# Pairing a minibinder with an exposed β-strand

The edge of a β-sheet poses a double problem for a binder. Its backbone amides and carbonyls need partners in the right register, while the neighboring side chains mix greasy patches with charged groups that are costly to take out of water. Here that site belonged to a C-type lysozyme inhibitor domain-containing protein from Vibrio, possibly represented by just one domain.

Target sequence: MKPYFLMFLPLTVAAYEPVMIACPVNEEVTVSWEVKEDSLIHKIDSNRSALQSNTYTITNKNLFGELKFQNQDGDRFTTGDIMWRENANYLYTRFAVLNGKGELMSAQVQELKNCTFD

Starting minibinder, 91 residues: MREELERVLSEALPDFNVEVDFDDDDDDDFSIYLYDEDGNEILSYEGSKKEYSSGSITFRARRVSSDNSEEAIEIAFDIEEKVLDVLKENQ

A model of the two together, with the target as the first chain:
Amino acid sequence: MKPYFLMFLPLTVAAYEPVMIACPVNEEVTVSWEVKEDSLIHKIDSNRSALQSNTYTITNKNLFGELKFQNQDGDRFTTGDIMWRENANYLYTRFAVLNGKGELMSAQVQELKNCTFD
Amino acid sequence: MREELERVLSEALPDFNVEVDFDDDDDDDFSIYLYDEDGNEILSYEGSKKEYSSGSITFRARRVSSDNSEEAIEIAFDIEEKVLDVLKENQ
């Protein structure tokens, strides 16, 4: 008869969220981002200093390779966002740090092109 | 590249005085300073041209004070993105 016409696949939108993004910044420094459900772990690994690691709360993420994050640590408030394009090995990040008075202490943008994604 | 950065930033920020300073021993490392008309430092950046070869560029800004933190953040990001654009043109 005609039992096999039920295969109407696939209208799946391939949305990929990496668990780990690792980007060499230069010969000495690698930054990495571990993306969890509600948290984001940022690490800076350098051959000249101890590993720096910070944990952030993810406040928003979408299916287009973007997320927003923040953290309050005492008087220090950090906020930012990241955007990635796995097929281009690309990561773009923005960080801002504010003090307890709400004054901007620092802001940083970073564009990285040699990233790996798992 | 000092003159190009000063020109681009001065055109974008006519209310500020812009200084670009390159390391005497290594023209890959530089600082950018913004001053108001009274000479107060408003923002500074540190950057490196060496990061081009790795395909990455990082800048860091500091703002001394602002009554509106969200506006200060957006201004700082806009400035940093303009600096990034200039550096990419010089690869």
């Amino acid at each position: 008869m005609k039992p096999y016409f039920l295969m109407f696949l696939p209208l799946t939108v391939a949305a990929y969220e990496p668990v780990m993004i690792a980007c060499p910044v230069n010969e000495e420094v690698t930054v990495s981002w571990e993306v969890k459900e509600d948290s984001l772990i940022h690490k800076i690994d350098s051959n000249r200093s101890a590993l720096q690691s910070n944990t952030y709360t993810i406040t928003n993420k979408n299916l287009f390779g973007e997320l927003k994050f923040q953290n309050q640590d005492g008087d220090r408030f950090t906020t930012g966002d990241i955007m990635w394009r796995e097929n281009a090995n690309y990561l773009y990040t923005r960080f801002a740090v504010l003090n307890g008075k709400g004054e901007l202490m620092s802001a940083q943008v970073q564009e990285l092109k040699n990233c790996t994604f798992d | 590249m000092r003159e190009e950065l000063e020109r681009v930033l001065s055109e974008a920020l006519p209310d500020f005085n812009v200084e670009v300073d390159f390391d005497d021993d290594d023209d890959d490392d530089f600082s950018i300073y913004l001053y108001d008309e009274d000479g107060n430092e408003i923002l500074s950046y540190e950057g490196s041209k060496k990061e081009y070869s790795s395909g990455s560029i990082t800048f860091r800004a500091r703002r001394v004070s602002s009554d509106n933190s969200e506006e200060a953040i957006e201004i700082a990001f806009d400035i940093e993105e303009k600096v990034l654009d200039v550096l990419k043109e010089n690869q």

All structures and binding outcomes here were predicted by modeling, and none was measured.

In the starting design, the binder's fourth strand paired with the backbone of target Ala107, Val109 and Glu111, and its second helix lay across the adjoining sheet. A script chose the mutations, all in the binder, and each candidate was built from and compared with the running best. Target residues are labeled as such; all others belong to the binder.

## 1. Positions 55 and 80

The first candidate combined p.Gly55Arg and p.Glu80Pro. Gly55, on the pairing strand, grazed target Lys113, while helical Glu80 lay against target Ala107, Gln108 and Val109 and hydrogen-bonded to the backbone of the latter two. The calculation strongly disfavored the pair and gave no reliable pose. Proline probably distorted the helix, and arginine may have been repelled by the lysine.

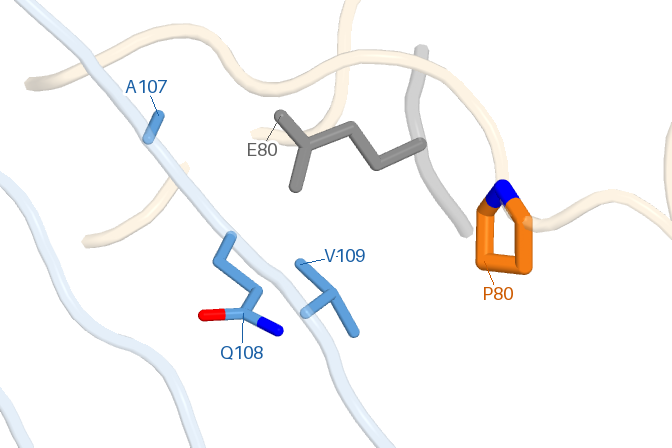
Close-up of p.Glu80Pro near target Ala107, Gln108 and Val109, with the old side chain gray, the new one orange and target residues blue. The close-ups each come from a single predicted structure, whose polar contacts are dashed; the description keeps to bonds found in a majority of the models.

## 2. Positions 57, 77 and 81

Next came p.Ile57Val, p.Phe77Val and p.Glu81Asp. Ile57 paired with the backbone of target Glu111. On the helix, Phe77 covered target Arg94, Phe95, Ala96 and Ala107, and Glu81 hydrogen-bonded to target Tyr92 and formed a salt bridge with target Arg94. The set was predicted to destabilize the complex greatly, with no dependable placement. Shortening both helix side chains may have left them unable to reach the sheet.

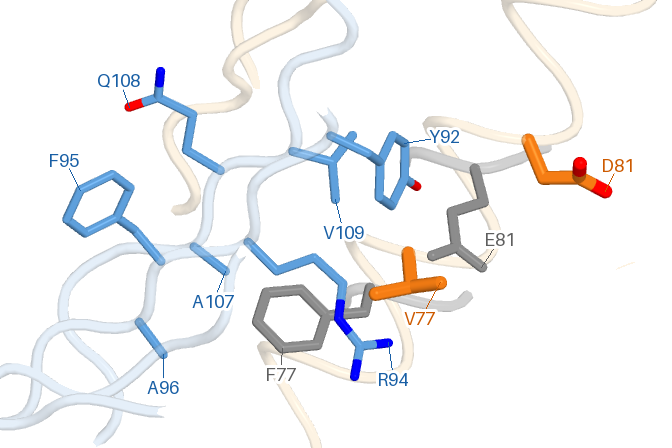
p.Phe77Val and p.Glu81Asp, overlaid on the earlier pose near target Tyr92, Arg94, Phe95 and Ala96.

## 3. Positions 54, 77 and 84

This candidate carried p.Ser54Ile, p.Phe77Glu and p.Leu84Arg. Loop residue Ser54 hydrogen-bonded to target Val25 and Asn114, Phe77 rested on the sheet, and Leu84 brushed target Tyr92 and Glu111. It was heavily disfavored and could not be placed with confidence. Replacing two hydrophobic helix residues with charges probably made that face costly to bury.

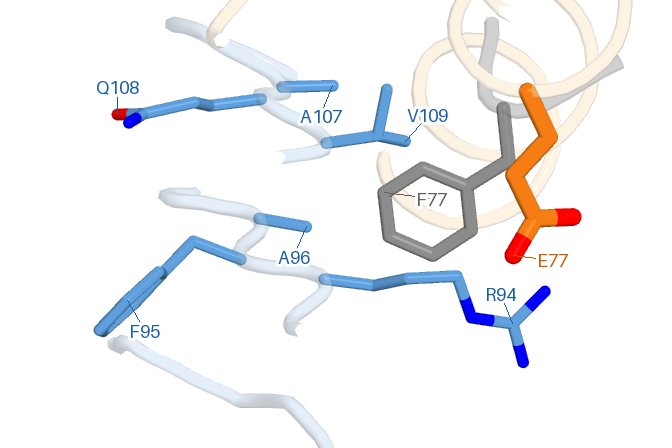
p.Phe77Glu, overlaid on the earlier pose near target Arg94, Phe95, Ala96 and Ala107.

## 4. Positions 57 and 73

The mutations p.Ile57Glu and p.Ile73Phe changed a strand residue paired with target Glu111 and a helix residue nestled against target Ala96 and Leu98. A large destabilization was predicted, without a trustworthy pose. Glutamate is a poorer strand former than isoleucine, and the ring may have been too bulky for its niche.

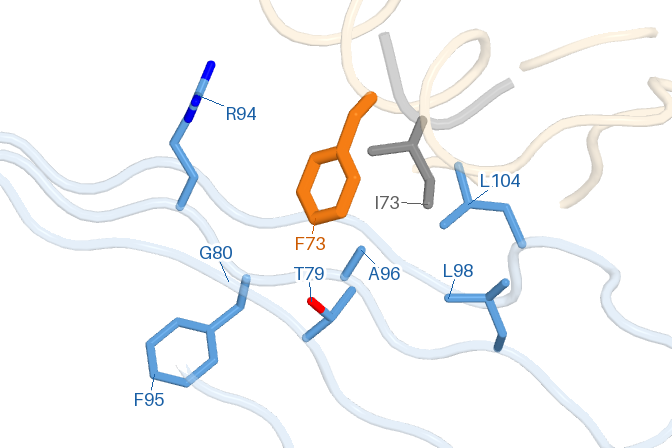
p.Ile73Phe near target Thr79, Ala96, Leu98 and Leu104.

## 5. Positions 60, 63 and 66

Here p.Arg60Gln, p.Arg63Lys and p.Ser66Gln were combined. On the strand, Arg60 skimmed target Ser106, Ala107 and Gln108, and Arg63 leaned on target Leu104; Ser66 had no lasting partner. The calculation favored this candidate, which became the running best. Gln60 kept the same light contacts, while Lys63 and Gln66 made no persistent ones, so the contacts did not explain the gain.

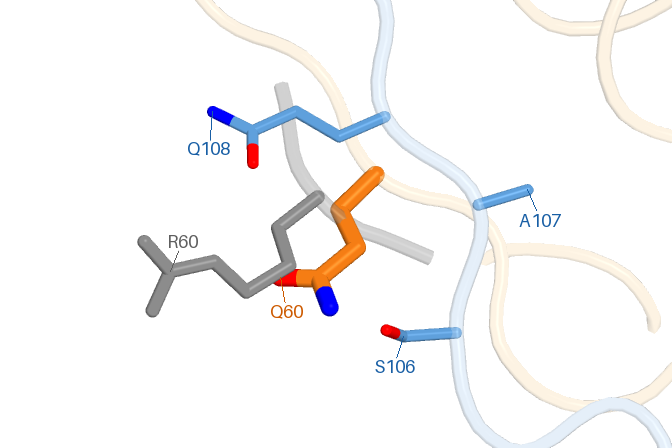
p.Arg60Gln beside target Ser106, Ala107 and Gln108.

## 6. Positions 54, 77 and 81

The next set was p.Ser54Phe, p.Phe77Ser and p.Glu81Pro. Ser54 now only grazed target Val25 and Asn114, Phe77 covered target Arg94, Phe95 and Ala107, and Glu81 engaged target Tyr92 and Arg94. The set was strongly disfavored, leaving the pose uncertain. Losing both the ring and the carboxylate, with proline added mid-helix, probably undermined the helix's grip.

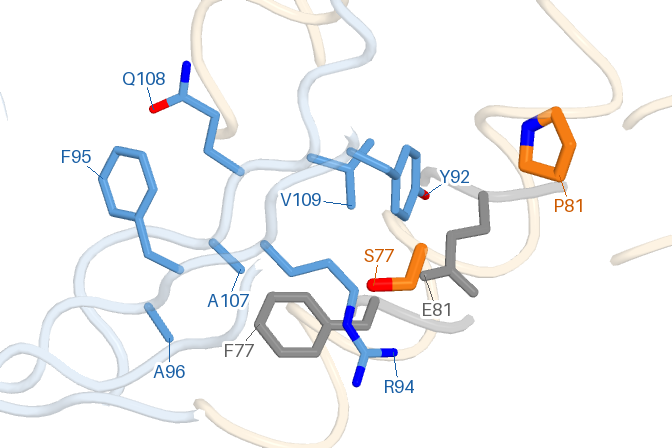
p.Phe77Ser and p.Glu81Pro, overlaid on the earlier pose near target Tyr92, Arg94, Phe95 and Ala107.

## 7. Positions 55, 77 and 84

This candidate joined p.Gly55Ser, p.Phe77Ile and p.Leu84Glu. Gly55 lightly touched target Glu111 and Lys113, Phe77 lay over target Arg94, Phe95 and Ala107, and Leu84 brushed target Tyr92, Val109 and Glu111. The complex was predicted to be much less stable, and no convincing pose emerged. Isoleucine may not replace a broad, flat ring, and Glu84 could have been repelled by target Glu111.

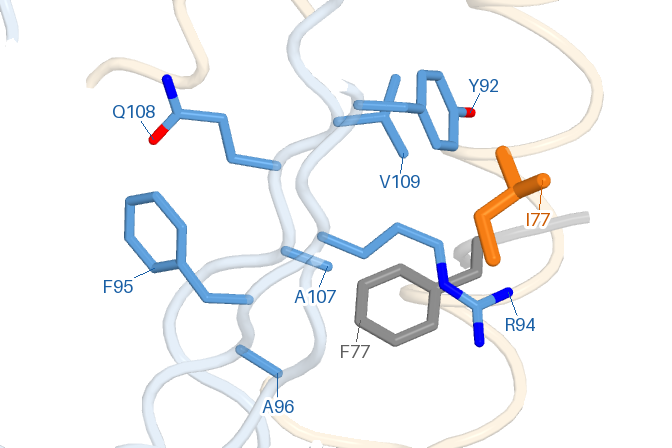
p.Phe77Ile, overlaid on the earlier pose near target Arg94, Phe95, Ala96 and Ala107.

## 8. Positions 57, 61 and 73

The mutations were p.Ile57Thr, p.Ala61Glu and p.Ile73Lys. Ile57 and Ala61 paired with the backbone of target Glu111 and Ala107, respectively, and Ile73 sat against target Ala96. The calculation disfavored them and could not settle on a pose. Charges at positions 61 and 73 may have been poorly solvated where strand and helix met the target.

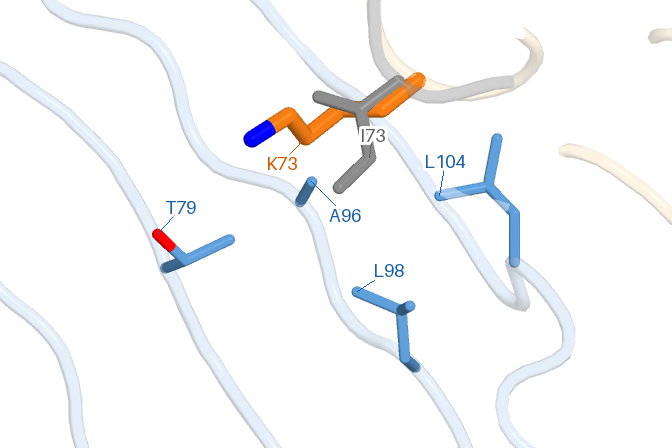
p.Ile73Lys near target Thr79, Ala96, Leu98 and Leu104.

## 9. Positions 56, 72 and 76

Three small residues grew through p.Ser56Met, p.Ala72Glu and p.Ala76Val. Ser56 skimmed target Val25, Glu111 and Leu112; on the helix, Ala72 pressed on target Leu104 and Ala76 grazed target Leu104 and Ala107. Predicted stability fell sharply, and the placement was unreliable. Crowding was a plausible cause, though it could not be traced to one position.

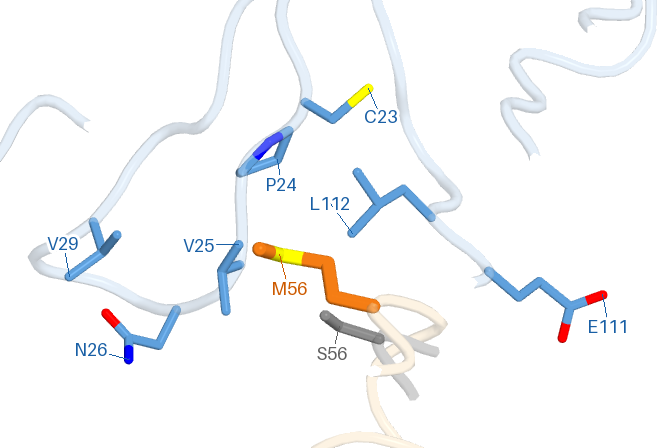
p.Ser56Met, overlaid on the earlier pose near target Pro24, Val25, Glu111 and Leu112.

## 10. Positions 55 and 69

This candidate paired p.Gly55Ala with p.Ser69Arg. Gly55 was in slight contact with target Glu111 and Lys113, as was loop residue Ser69 with target Leu98 and Gly102. The pair was predicted to destabilize the complex. Ala55 had no lasting partner, while Arg69 lay against target Phe77 and Leu98. Holding a charge against those hydrophobic residues may have cost more than the added packing returned.

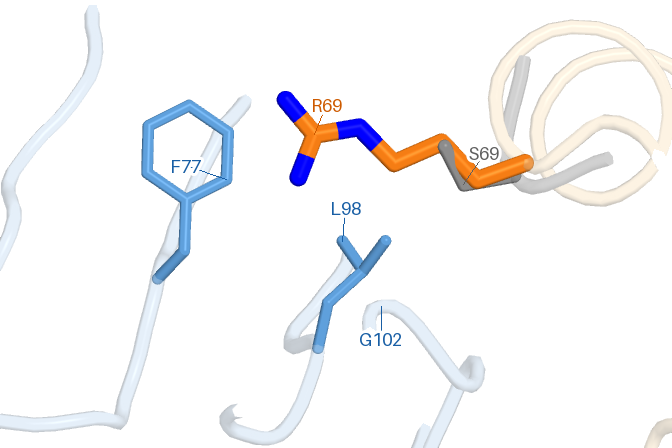
p.Ser69Arg near target Phe77, Leu98 and Gly102.

## 11. Positions 59, 72 and 77

Next were p.Phe59Tyr, p.Ala72Val and p.Phe77Arg. Phe59 paired with the backbone of target Val109, Ala72 touched target Leu104, and Phe77 covered target Arg94, Phe95 and Ala107. The calculation disfavored this set by a wide margin, offering no credible pose. Arg77 would have faced target Arg94, so repulsion may have compounded the loss of the ring.

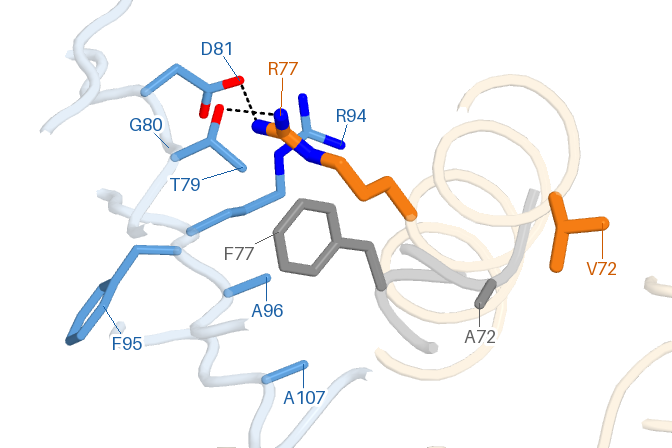
p.Phe77Arg and p.Ala72Val, with target Asp81, Arg94, Phe95, Ala96 and Ala107.

## 12. Positions 55, 72 and 80

The set comprised p.Gly55Thr, p.Ala72Ser and p.Glu80Met. Gly55 grazed target Glu111 and Lys113, Ala72 met target Leu104, and Glu80 lay along target Ala107 to Val109, hydrogen-bonding to the latter's backbone. Predicted stability was essentially unchanged, and the running best stayed.

Thr55 brushed target Glu111 through Asn114, Ser72 loosened on target Leu104, and Lys88 came near the like-charged target Lys113. Met80 kept the packing without the hydrogen bond, suggesting that this bond was dispensable. Nor did position 55 appear to require glycine.

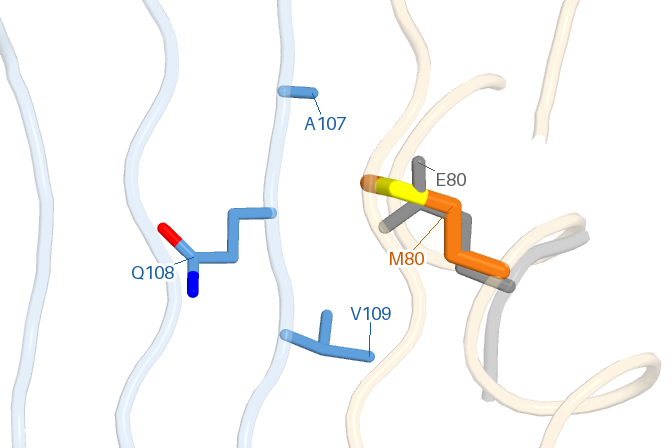
p.Glu80Met against target Ala107, Gln108 and Val109.

## 13. Positions 59, 62 and 73

This candidate carried p.Phe59Leu, p.Arg62Tyr and p.Ile73Leu. Phe59 paired with target Val109, its strand neighbor Arg62 skimmed target Met105, and Ile73 abutted target Ala96. It was predicted to destabilize the complex severely, with no secure pose. Both leucines preserved hydrophobicity, so shape may have mattered, although the tyrosine could also have contributed.

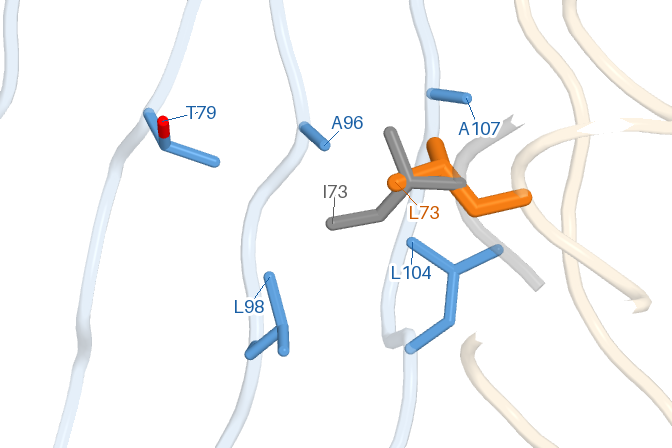
p.Ile73Leu near target Ala96, Leu98, Leu104 and Ala107.

## 14. Positions 62, 72 and 88

The mutations were p.Arg62Lys, p.Ala72Asp and p.Lys88Ile. Arg62 lightly touched target Met105, Ala72 rested on target Leu104, and Lys88, late in the helix, formed a salt bridge with target Glu111. The calculation strongly favored the combination, and it became the running best.

Lys62 grazed target Met105 and Ser106, Asp72 stayed on target Leu104, and Ile88 only brushed target Glu111. Elsewhere, Lys63 settled on target Leu104, and Leu84 packed against target Tyr92 while Glu81 ceased to. The helix may have seated better, outweighing the lost salt bridge, but no single mutation could be credited.

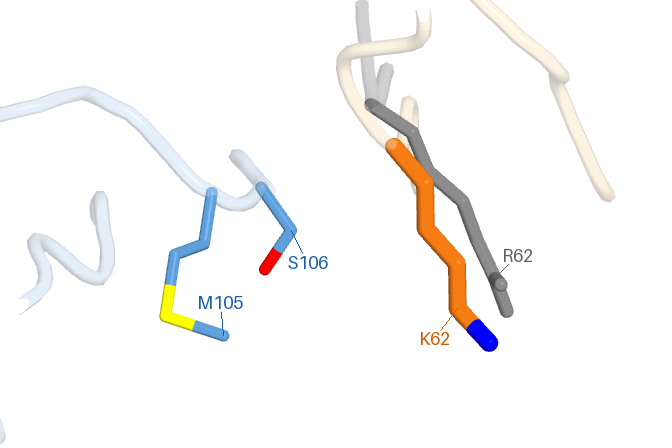
p.Arg62Lys beside target Met105 and Ser106.

## 15. Positions 52, 68 and 91

Here p.Tyr52Ala, p.Asn68His and p.Gln91Asp altered the interface rim. Tyr52, on the third strand, lay against target Val25, loop residue Asn68 hydrogen-bonded to target Glu103, and terminal Gln91 grazed target Lys113. The candidate was strongly disfavored.

None of the new residues held a contact, and the pose shifted. Ile57 now paired with target Val109, Ser56 moved from target Leu112 to Gln110, and Ser54 lost its hydrogen bonds to target Val25. The rim contacts may therefore have helped hold the strand in register.

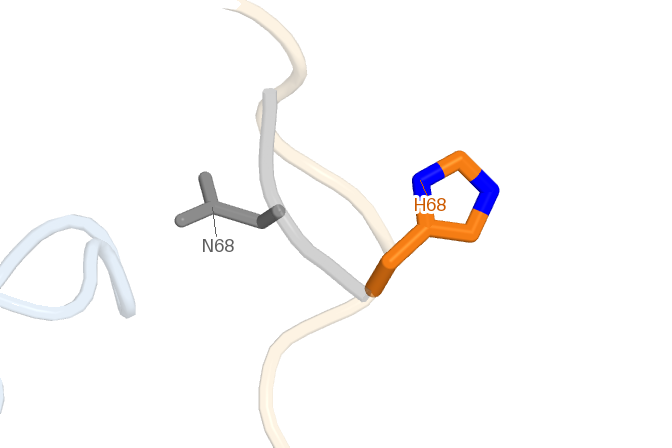
p.Asn68His, with the old binder overlaid on the new pose and no target residue near enough to draw.

## 16. Positions 54 and 80

This candidate combined p.Ser54Asn and p.Glu80Val. Ser54 hydrogen-bonded to the backbone of target Val25, while Glu80 lay along target Ala107 to Val109 and bonded to that strand's backbone. The pair was predicted to stabilize the complex and was carried forward.

Asn54 hydrogen-bonded to the backbone of both target Pro24 and Lys113 while touching target Val25. Val80 packed against target Ala107 and Val109, and Ile88 closed on target Glu111. The amide's bridging of two target segments may have helped, as may replacing a charge on a hydrophobic patch.

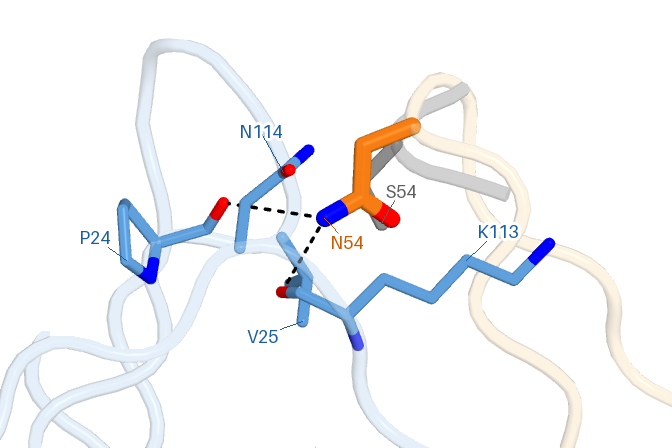
p.Ser54Asn among target Pro24, Val25, Lys113 and Asn114.

## 17. Positions 51 and 84

The mutations p.Glu51Ser and p.Leu84Phe changed a third-strand residue with no lasting target contact and a helix residue resting on target Tyr92 and Val109. The calculation disfavored them. Ser51 remained uninvolved, while Phe84 kept both partners and also reached target Glu111. Ile88 lost its packing on that glutamate, and Gln91 its hydrogen bond to target Lys113, suggesting that the ring displaced the helix end.

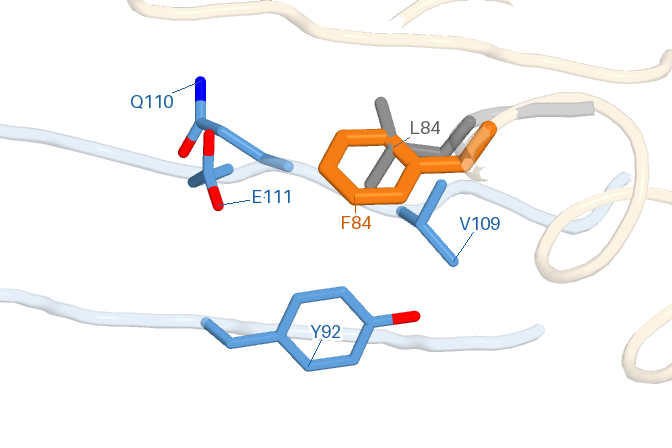
p.Leu84Phe near target Tyr92, Val109, Gln110 and Glu111.

## 18. Positions 57 and 60

Both p.Ile57Val and p.Gln60Leu lay on the pairing strand, where Ile57 bonded to the backbone of target Glu111 and Gln60 leaned on target Gln108. The calculation was indifferent, so neither was kept. Both contacts survived, although Gln91 lost its hydrogen bond to target Lys113. Valine, β-branched like isoleucine, probably supported the strand equally well.

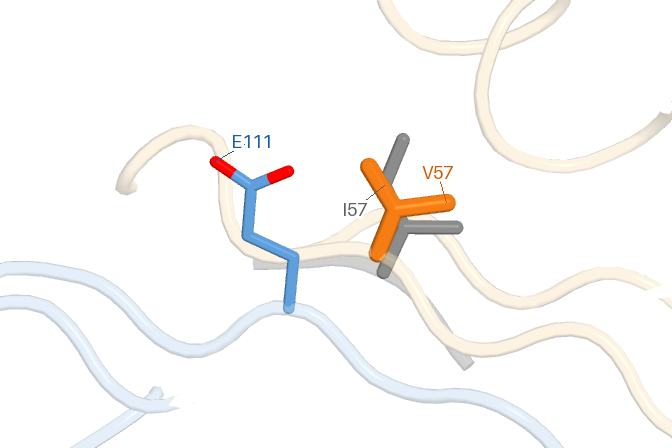
p.Ile57Val opposite target Glu111.

## 19. Positions 57 and 59

This candidate joined p.Ile57Val with p.Phe59Leu, at residues paired with the backbone of target Glu111 and Val109, respectively. It was predicted to destabilize the complex. Both pairings persisted and Leu59 packed on target Val109, while Gln91 again lost target Lys113. Since candidate 18 had tolerated Val57, Leu59 was the likelier cause, perhaps because it filled less space between the binder's strand and helix.

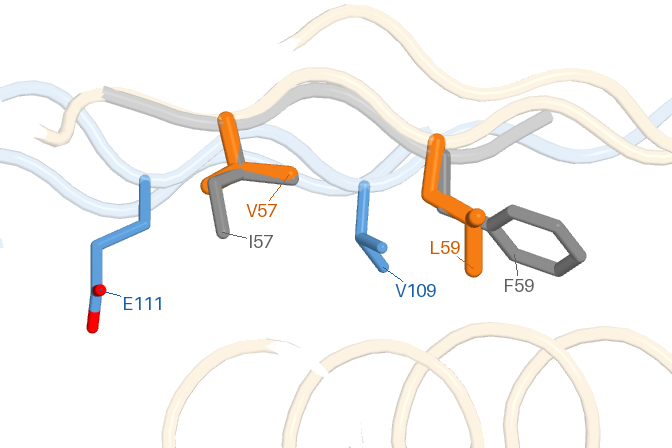
p.Phe59Leu and p.Ile57Val opposite target Val109 and Glu111.

## What the predictions favored

The overall best was candidate 16, which had a confidently modeled interface and was strongly favored over the start. It carried p.Ser54Asn, p.Arg60Gln, p.Arg62Lys, p.Arg63Lys, p.Ser66Gln, p.Ala72Asp, p.Glu80Val and p.Lys88Ile.

Final sequence: MREELERVLSEALPDFNVEVDFDDDDDDDFSIYLYDEDGNEILSYEGSKKEYSNGSITFQAKKVSQDNSEEDIEIAFDIVEKVLDVLIENQ

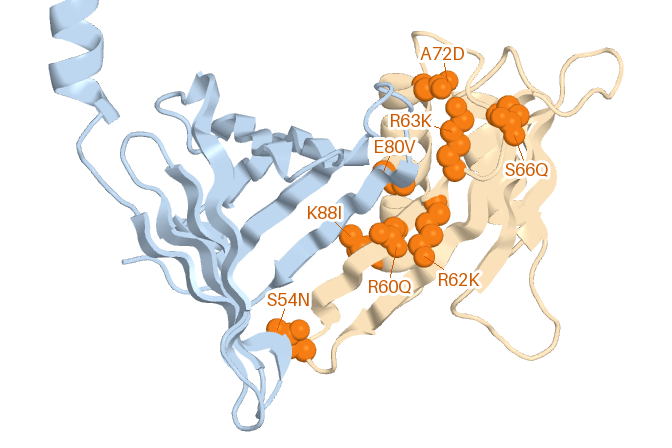
The whole final complex, with the target pale blue, the binder pale orange and side chains changed from the start shown as orange spheres.

The predictions favored a strand pairing through Ile57, Phe59, Ala61 and Lys63 with target Glu111, Val109, Ala107 and Met105. A β-branched hydrophobic residue suited position 57, and phenylalanine suited 59. At the strand's entrance, aromatic Tyr52 covered target Val25, and the amide of Asn54 bridged the backbone of target Pro24 and Lys113.

On the helix, they favored a largely hydrophobic face: Ile73 on target Leu98, the Phe77 ring over target Arg94 to Ala96 and Ala107, and aliphatic Val80, Leu84 and Ile88 along target Ala107, Val109, Tyr92 and Glu111. Glu81 supplied a carboxylate long enough to reach target Tyr92 and Arg94.

Every candidate that replaced Ile73, Phe77 or Glu81 was disfavored, though always with other mutations present. With that same caveat, the predictions argued against proline within the helix, a charge or ring at position 84, and removing the rim contacts that appeared to keep the strand in register.